User: How does a nanobody grip a strand surface crowded with acidic side chains, with basic and nonpolar ones mixed in? The target is large ribosomal subunit protein eL31 from Halorubrum lacusprofundi.

Target: MSTSDFEERVVTVPLRDANDKPIQERADFAMKIVREHLAQHFSVDEAEVVLDTTVNEAVWANGRQNPPSKVRVRAARFVEDGEPVVEAEYAE

Starting nanobody: QLQLVESGGGLVQAGGSMRLSCAASGTLSIGSMGWHRQAPGKQRELVAKIFISRTKYDDSVKGRFTISRDNTKNTVYLQMNSLKVEDTAVYYCAAVAKFDDNPDYWGQGTQVTVSS

Predicted starting complex, target first:
């Protein structure tokens, strides 16, 4: 049986709720949305989500005030020392 | 389009070492990469895979094989040490493309033969 200890998935994270924040907070809030979305998707705590720098670069590409309306990330869940970890990188 | 080209296989004496390489080329974005192998009369099985900095190995190769990736060249490597006759197989490079839910791309394979 081919068994994987991790499941790689491409996850689309909508970021429209960042537009409800003051313009100076939008990119920071978008990053929070990414982390929360992945935590829920993979059933882990937000503290267990590790975002590769490419995610931050994608969210901030047009500055603090203009995060994209969505981001696609490639993520997988791992177990280290009995604790789950989700690692994600920008996919598009 | 995504093409995977393996290299580095051949004949090696038991207890020896061998390094496989797989270069990916094309326009598709690549997620995880890895190695599978197929011995005669058996099903293809996962050997090792790598995602970002995380690796997973089949139990039969842990401690002997090491997968690594050079993201600047989209190249994955498999360092195989302490080779055994039962490691004899065709080794296939595999990659997952970003846009498909279940997109496996495969190389043509490279033969590794371990003699006693």
């Amino acid at each position: 049986m081919s068994t994987s200890d991790f499941e790689e998935r491409v996850v689309t994270v909508p970021l429209r709720d960042a537009n409800d924040k003051p313009i100076q907070e939008r990119a920071d809030f978008a990053m929070k949305i990414v982390r929360e979305h992945l935590a829920q998707h993979f059933s882990v705590d937000e503290a267990e989500v590790v975002l590769d720098t490419t995610v931050n670069e994608a969210v901030w590409a047009n500055g603090r005030q203009n995060p994209p309306s969505k981001v696609r990330v490639r993520a997988a869940r791992f177990v280290e020392d009995g604790e789950p970890v989700v690692e994600a990188e920008y996919a598009e | 389009q995504l093409q995977l080209v393996e290299s580095g296989g051949g004949l090696v004496q038991a207890g020896g070492s061998m390094r496989l390489s797989c270069a990916a080329s094309g326009t598709l974005s690549i997620g995880s990469m890895g190695w599978h192998r197929q011995a005669p009369g058996k099903q293809r099985e996962l050997v090792a895979k790598i995602f970002i900095s995380r690796t997973k190995y089949d139990d039969s190769v842990k401690g002997r094989f090491t997968i690594s990736r050079d993201n600047t060249k989209n190249t994955v490597y498999l360092q195989m040490n302490s080779l055994k006759v039962e490691d004899t197989a065709v080794y296939y490079c595999a990659a997952v493309a970003k846009f498909d839910d279940n997109p496996d791309y495969w190389g043509q394979g490279t033969q590794v033969t371990v003699s006693s």

Model: It has to cover nonpolar atoms while leaving charges paired or in water. All structures and binding changes here are computed rather than measured, by a model that rates predicted interfaces. Numbering runs sequentially along each chain, with no antibody scheme.

User: The binder's S53, in CDR2, grazes target E87. What does S53R do?

Model: It is predicted to be tolerated, with no gain, and is not kept. Arginine forms salt bridges with target D52 and E87, which may only repay the cost of shedding water.

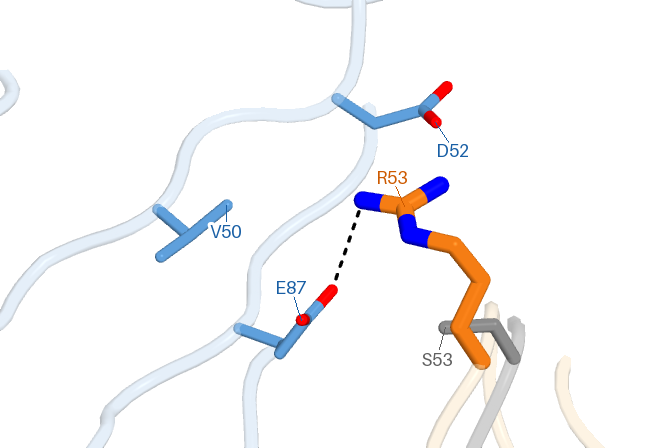
S53R beside target D52 and E87, with the old side chain gray, the new one orange and target residues blue. In every panel, a dashed line is a polar contact in that particular model; the discussion ignores those that don't recur across predictions.

User: In CDR3, K98 touches target R74 and A91 and hydrogen-bonds to the Y90 backbone. What about K98I?

Model: The score is about level, so lysine stays. The pose shifts and isoleucine meets target V10 and R74, apparently an even trade.

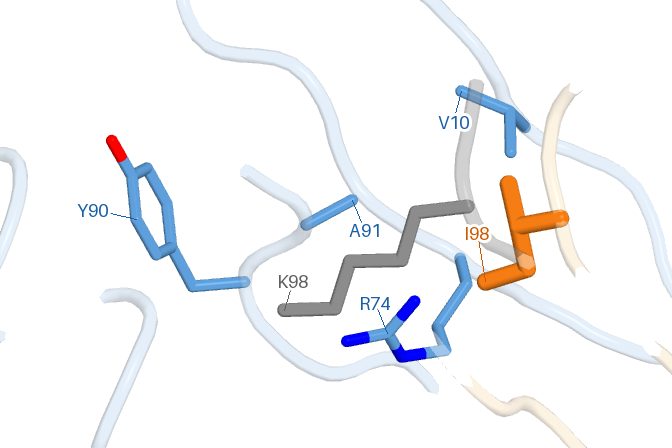
K98I with target V10, R74, Y90 and A91.

User: Its neighbor F99 rests against target R72 and E92. And F99D?

Model: This variant is superior by the score and becomes the working design. Aspartate touches target V10 and forms a salt bridge with R72, so a complementary charge probably suits this spot better than a ring.

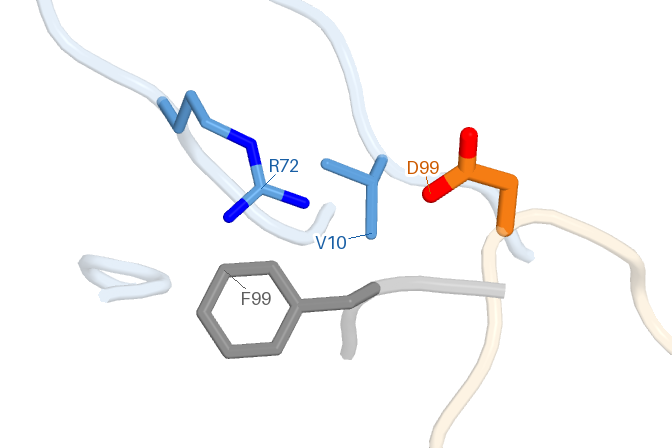
F99D near target V10 and R72, with the old binder laid onto the new pose.

User: In CDR2, I52 lies along target E87, A88 and E89. How does I52L fare?

Model: It is predicted to be neutral and is set aside. Leucine keeps those contacts and reaches target D52, but binder F51 leaves target F6, E8 and F78, perhaps cancelling any benefit.

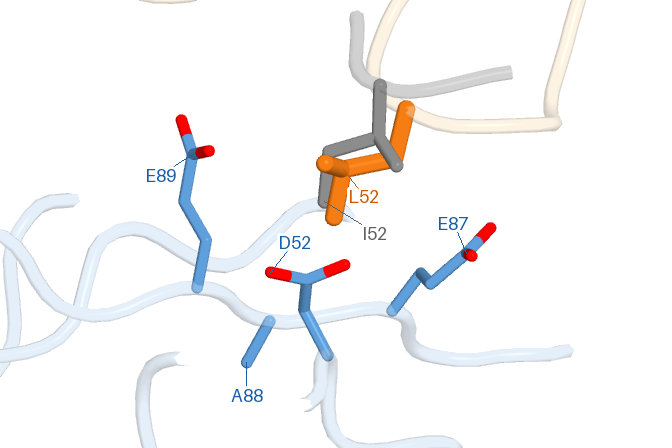
I52L with target D52, E87, A88 and E89.

User: V96, in CDR3, contacts target E8. What follows from V96Q?

Model: The score hardly moves, and valine stays. Glutamine only brushes target E8 and R74. Binder K49 gains a salt bridge to target E8 while binder S32 loses its backbone hydrogen bond there, plausibly balancing out.

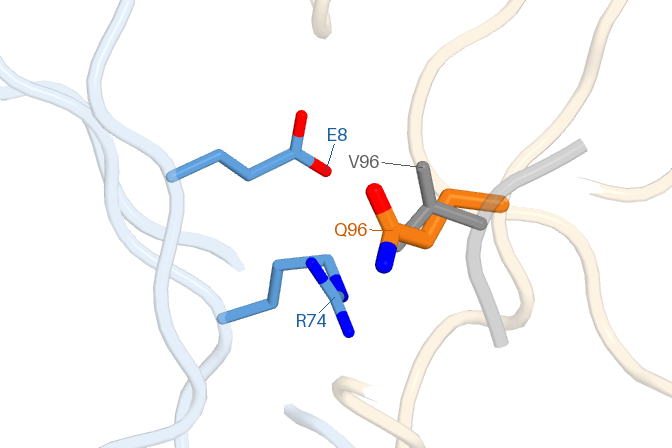
V96Q with target E8 and R74.

User: Suppose I52L returns as I52L/S53G, when binder S53 now hydrogen-bonds to target E87?

Model: The pair is predicted to be tolerated but is not carried forward. Leucine again adds target D52, and glycine has no stable partner, suggesting that the serine's side-chain bond is dispensable.

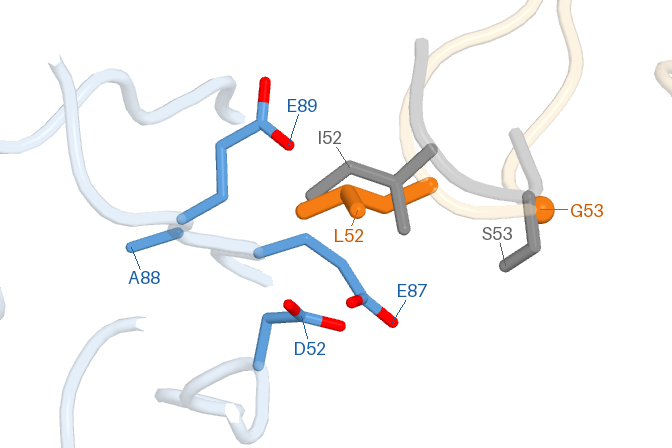
I52L/S53G with target D52, E87, A88 and E89.

User: R54, in CDR2, leans on target F78 and pairs with E80 and E87. What of R54K?

Model: The two are comparable by the score, so arginine remains. Lysine touches all three residues but keeps only the E80 salt bridge, which hints that the other adds little.

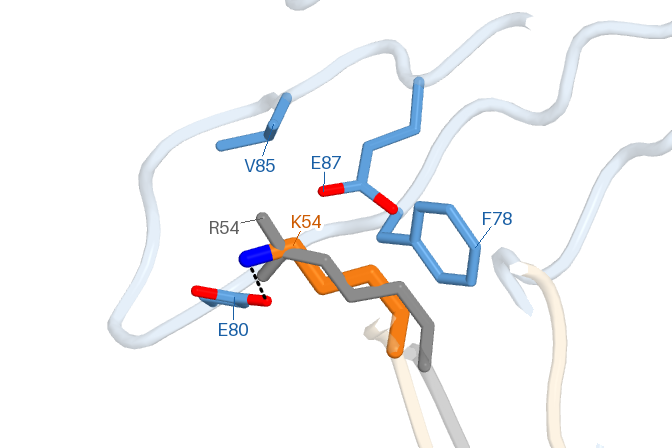
R54K with target F78, E80, V85 and E87.

User: And R54L/K98Y, replacing that arginine along with the lysine whose backbone now hydrogen-bonds to target R74?

Model: This is predicted to be advantageous and becomes the working design. Leucine gives up the salt bridges and settles against target A76, F78, V85 and E87, while tyrosine preserves the backbone bond. Covering that largely nonpolar patch may explain the gain, though neither substitution is tested alone.

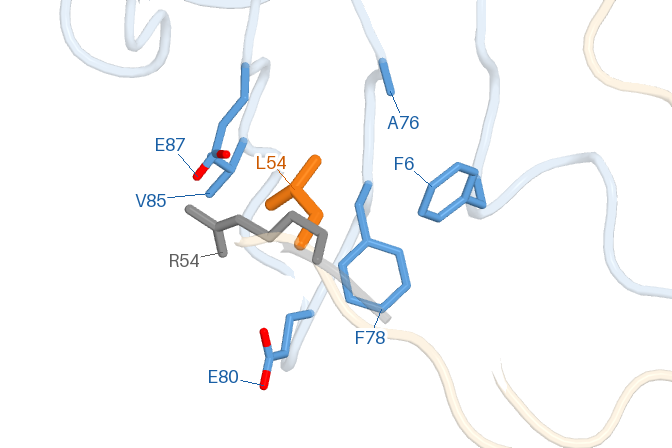
R54L with target F6, A76, F78, E80, V85 and E87.

User: K56, in CDR2, forms a salt bridge with target D5 and touches F6 and F78. What happens with K56A?

Model: The variant is inferior by the score, so lysine is retained. Alanine reaches only target F78. Both the charge and the long aliphatic stem of lysine probably contribute.

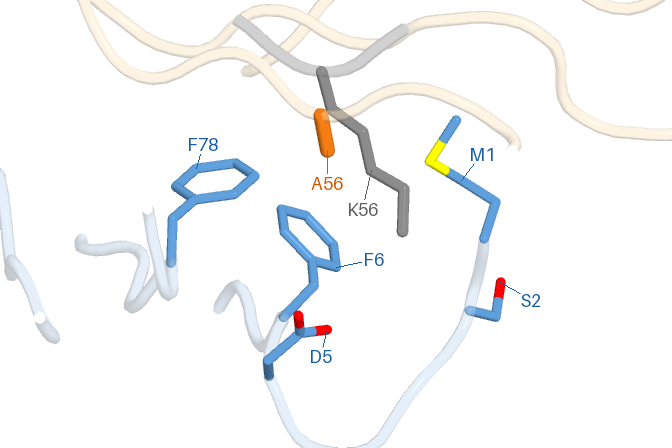
K56A with target residues including D5, F6 and F78.

User: Binder L54 sits against target A76, F78, V85 and E87. Does L54I matter?

Model: It is superior by the score, and the working design takes it. Isoleucine keeps those neighbors, adds target F6 and makes a backbone hydrogen bond to E87. Framework K62 also pairs with target E80. Branching nearer the backbone seems to fit this patch better.

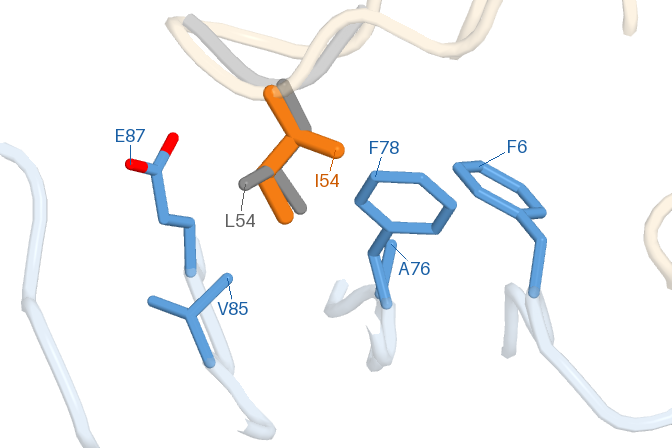
L54I with target F6, A76, F78, V85 and E87.

User: N102, in CDR3, has no lasting contact with the target. What about N102Y?

Model: The prediction is neutral, and it is not adopted. Tyrosine finds no consistent partner either, which is probably why.

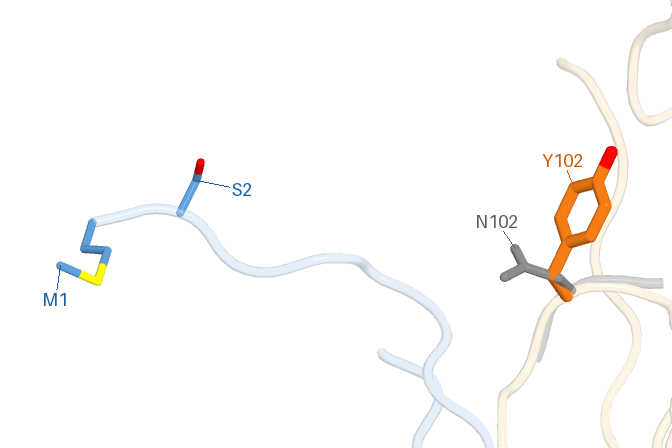
N102Y with target M1 and S2.

User: Binder I52 lines target E87 through E89, and binder I54 covers the patch around target F78. How does I52K/I54Y do?

Model: It is predicted to be severely damaging, so both isoleucines stay. Lysine forms salt bridges with target D52 and E89 but loses A88. Tyrosine retains target F6 and F78 but loses A76, V85 and the backbone bond to E87. Binder F51 also loses contacts. The ring may be too bulky, but either substitution could be responsible.

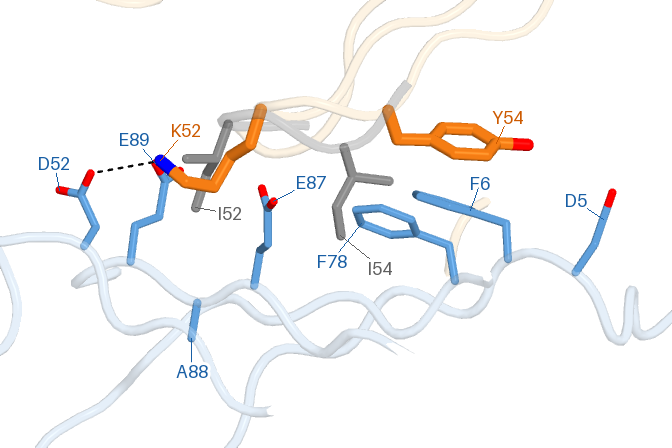
I52K/I54Y with target residues including F6, D52, F78, E87 and E89.

User: Back at the binder's unengaged N102, what does N102T give?

Model: It is level by the score and is left out. Threonine likewise stays free of the target, so this position appears peripheral.

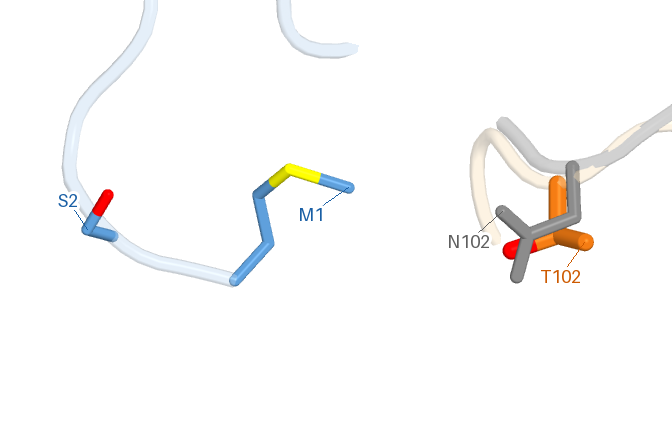
N102T with target M1 and S2.

User: S29, in CDR1, makes a glancing contact with target R74. And S29Y?

Model: It is predicted to be tolerated without benefit, so serine stays. Tyrosine lies against target R74 and A91 and hydrogen-bonds to E89. These added contacts do not explain the flat result.

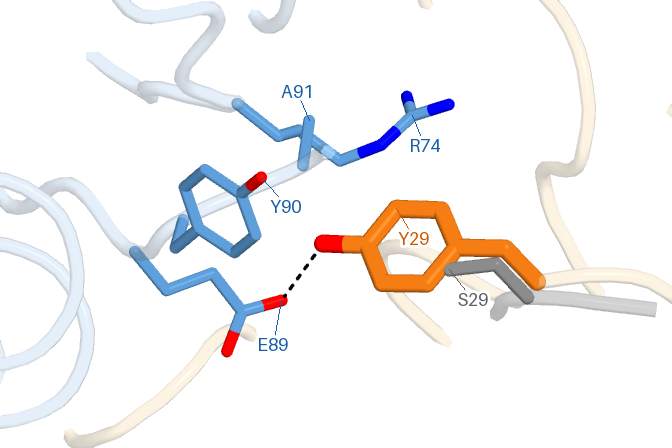
S29Y with target R74, E89, Y90 and A91.

User: Which design ranks highest overall?

Model: The one carrying R54I/K98Y/F99D. It is far superior to the start by the score, and its interface is predicted with confidence.

Final nanobody: QLQLVESGGGLVQAGGSMRLSCAASGTLSIGSMGWHRQAPGKQRELVAKIFISITKYDDSVKGRFTISRDNTKNTVYLQMNSLKVEDTAVYYCAAVAYDDDNPDYWGQGTQVTVSS

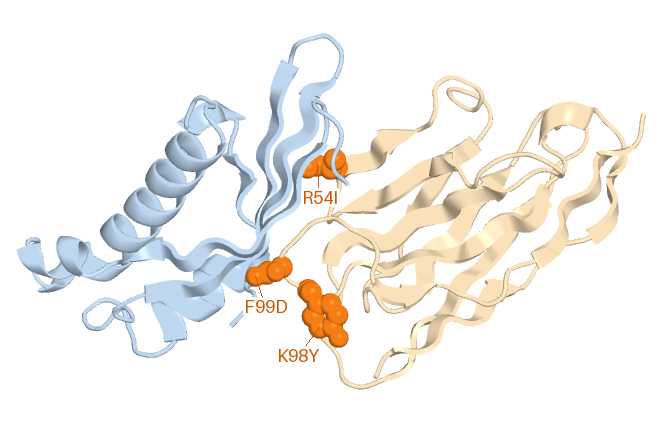
The final complex, with the target pale blue, the binder pale orange and side chains that differ from the start as orange spheres.

User: So what does this target want from a binder?

Model: Despite its acidity, the predictions favor a nonpolar core in CDR2. Binder F51 lies across target R74 through A76, and binder I52, where leucine also serves, follows target E87 through E89. Position 54 does best with isoleucine, a branched aliphatic side chain against target F6, A76, F78 and V85. Backbone hydrogen bonds surround this core, from binder S32 to target E8, binder S53 and I54 to target E87, and binder A97 and Y98 to target R74.

Charge is favored at particular binder positions: lysine at 56, facing target D5, and aspartate over phenylalanine at 99, although its salt bridge to target R72 does not persist in the final model. Extra salt bridges from position 53 and tyrosines at 29 or 102 bring no predicted gain. The predictions argue against trimming binder K56 to alanine, and against combining lysine at 52 with tyrosine at 54.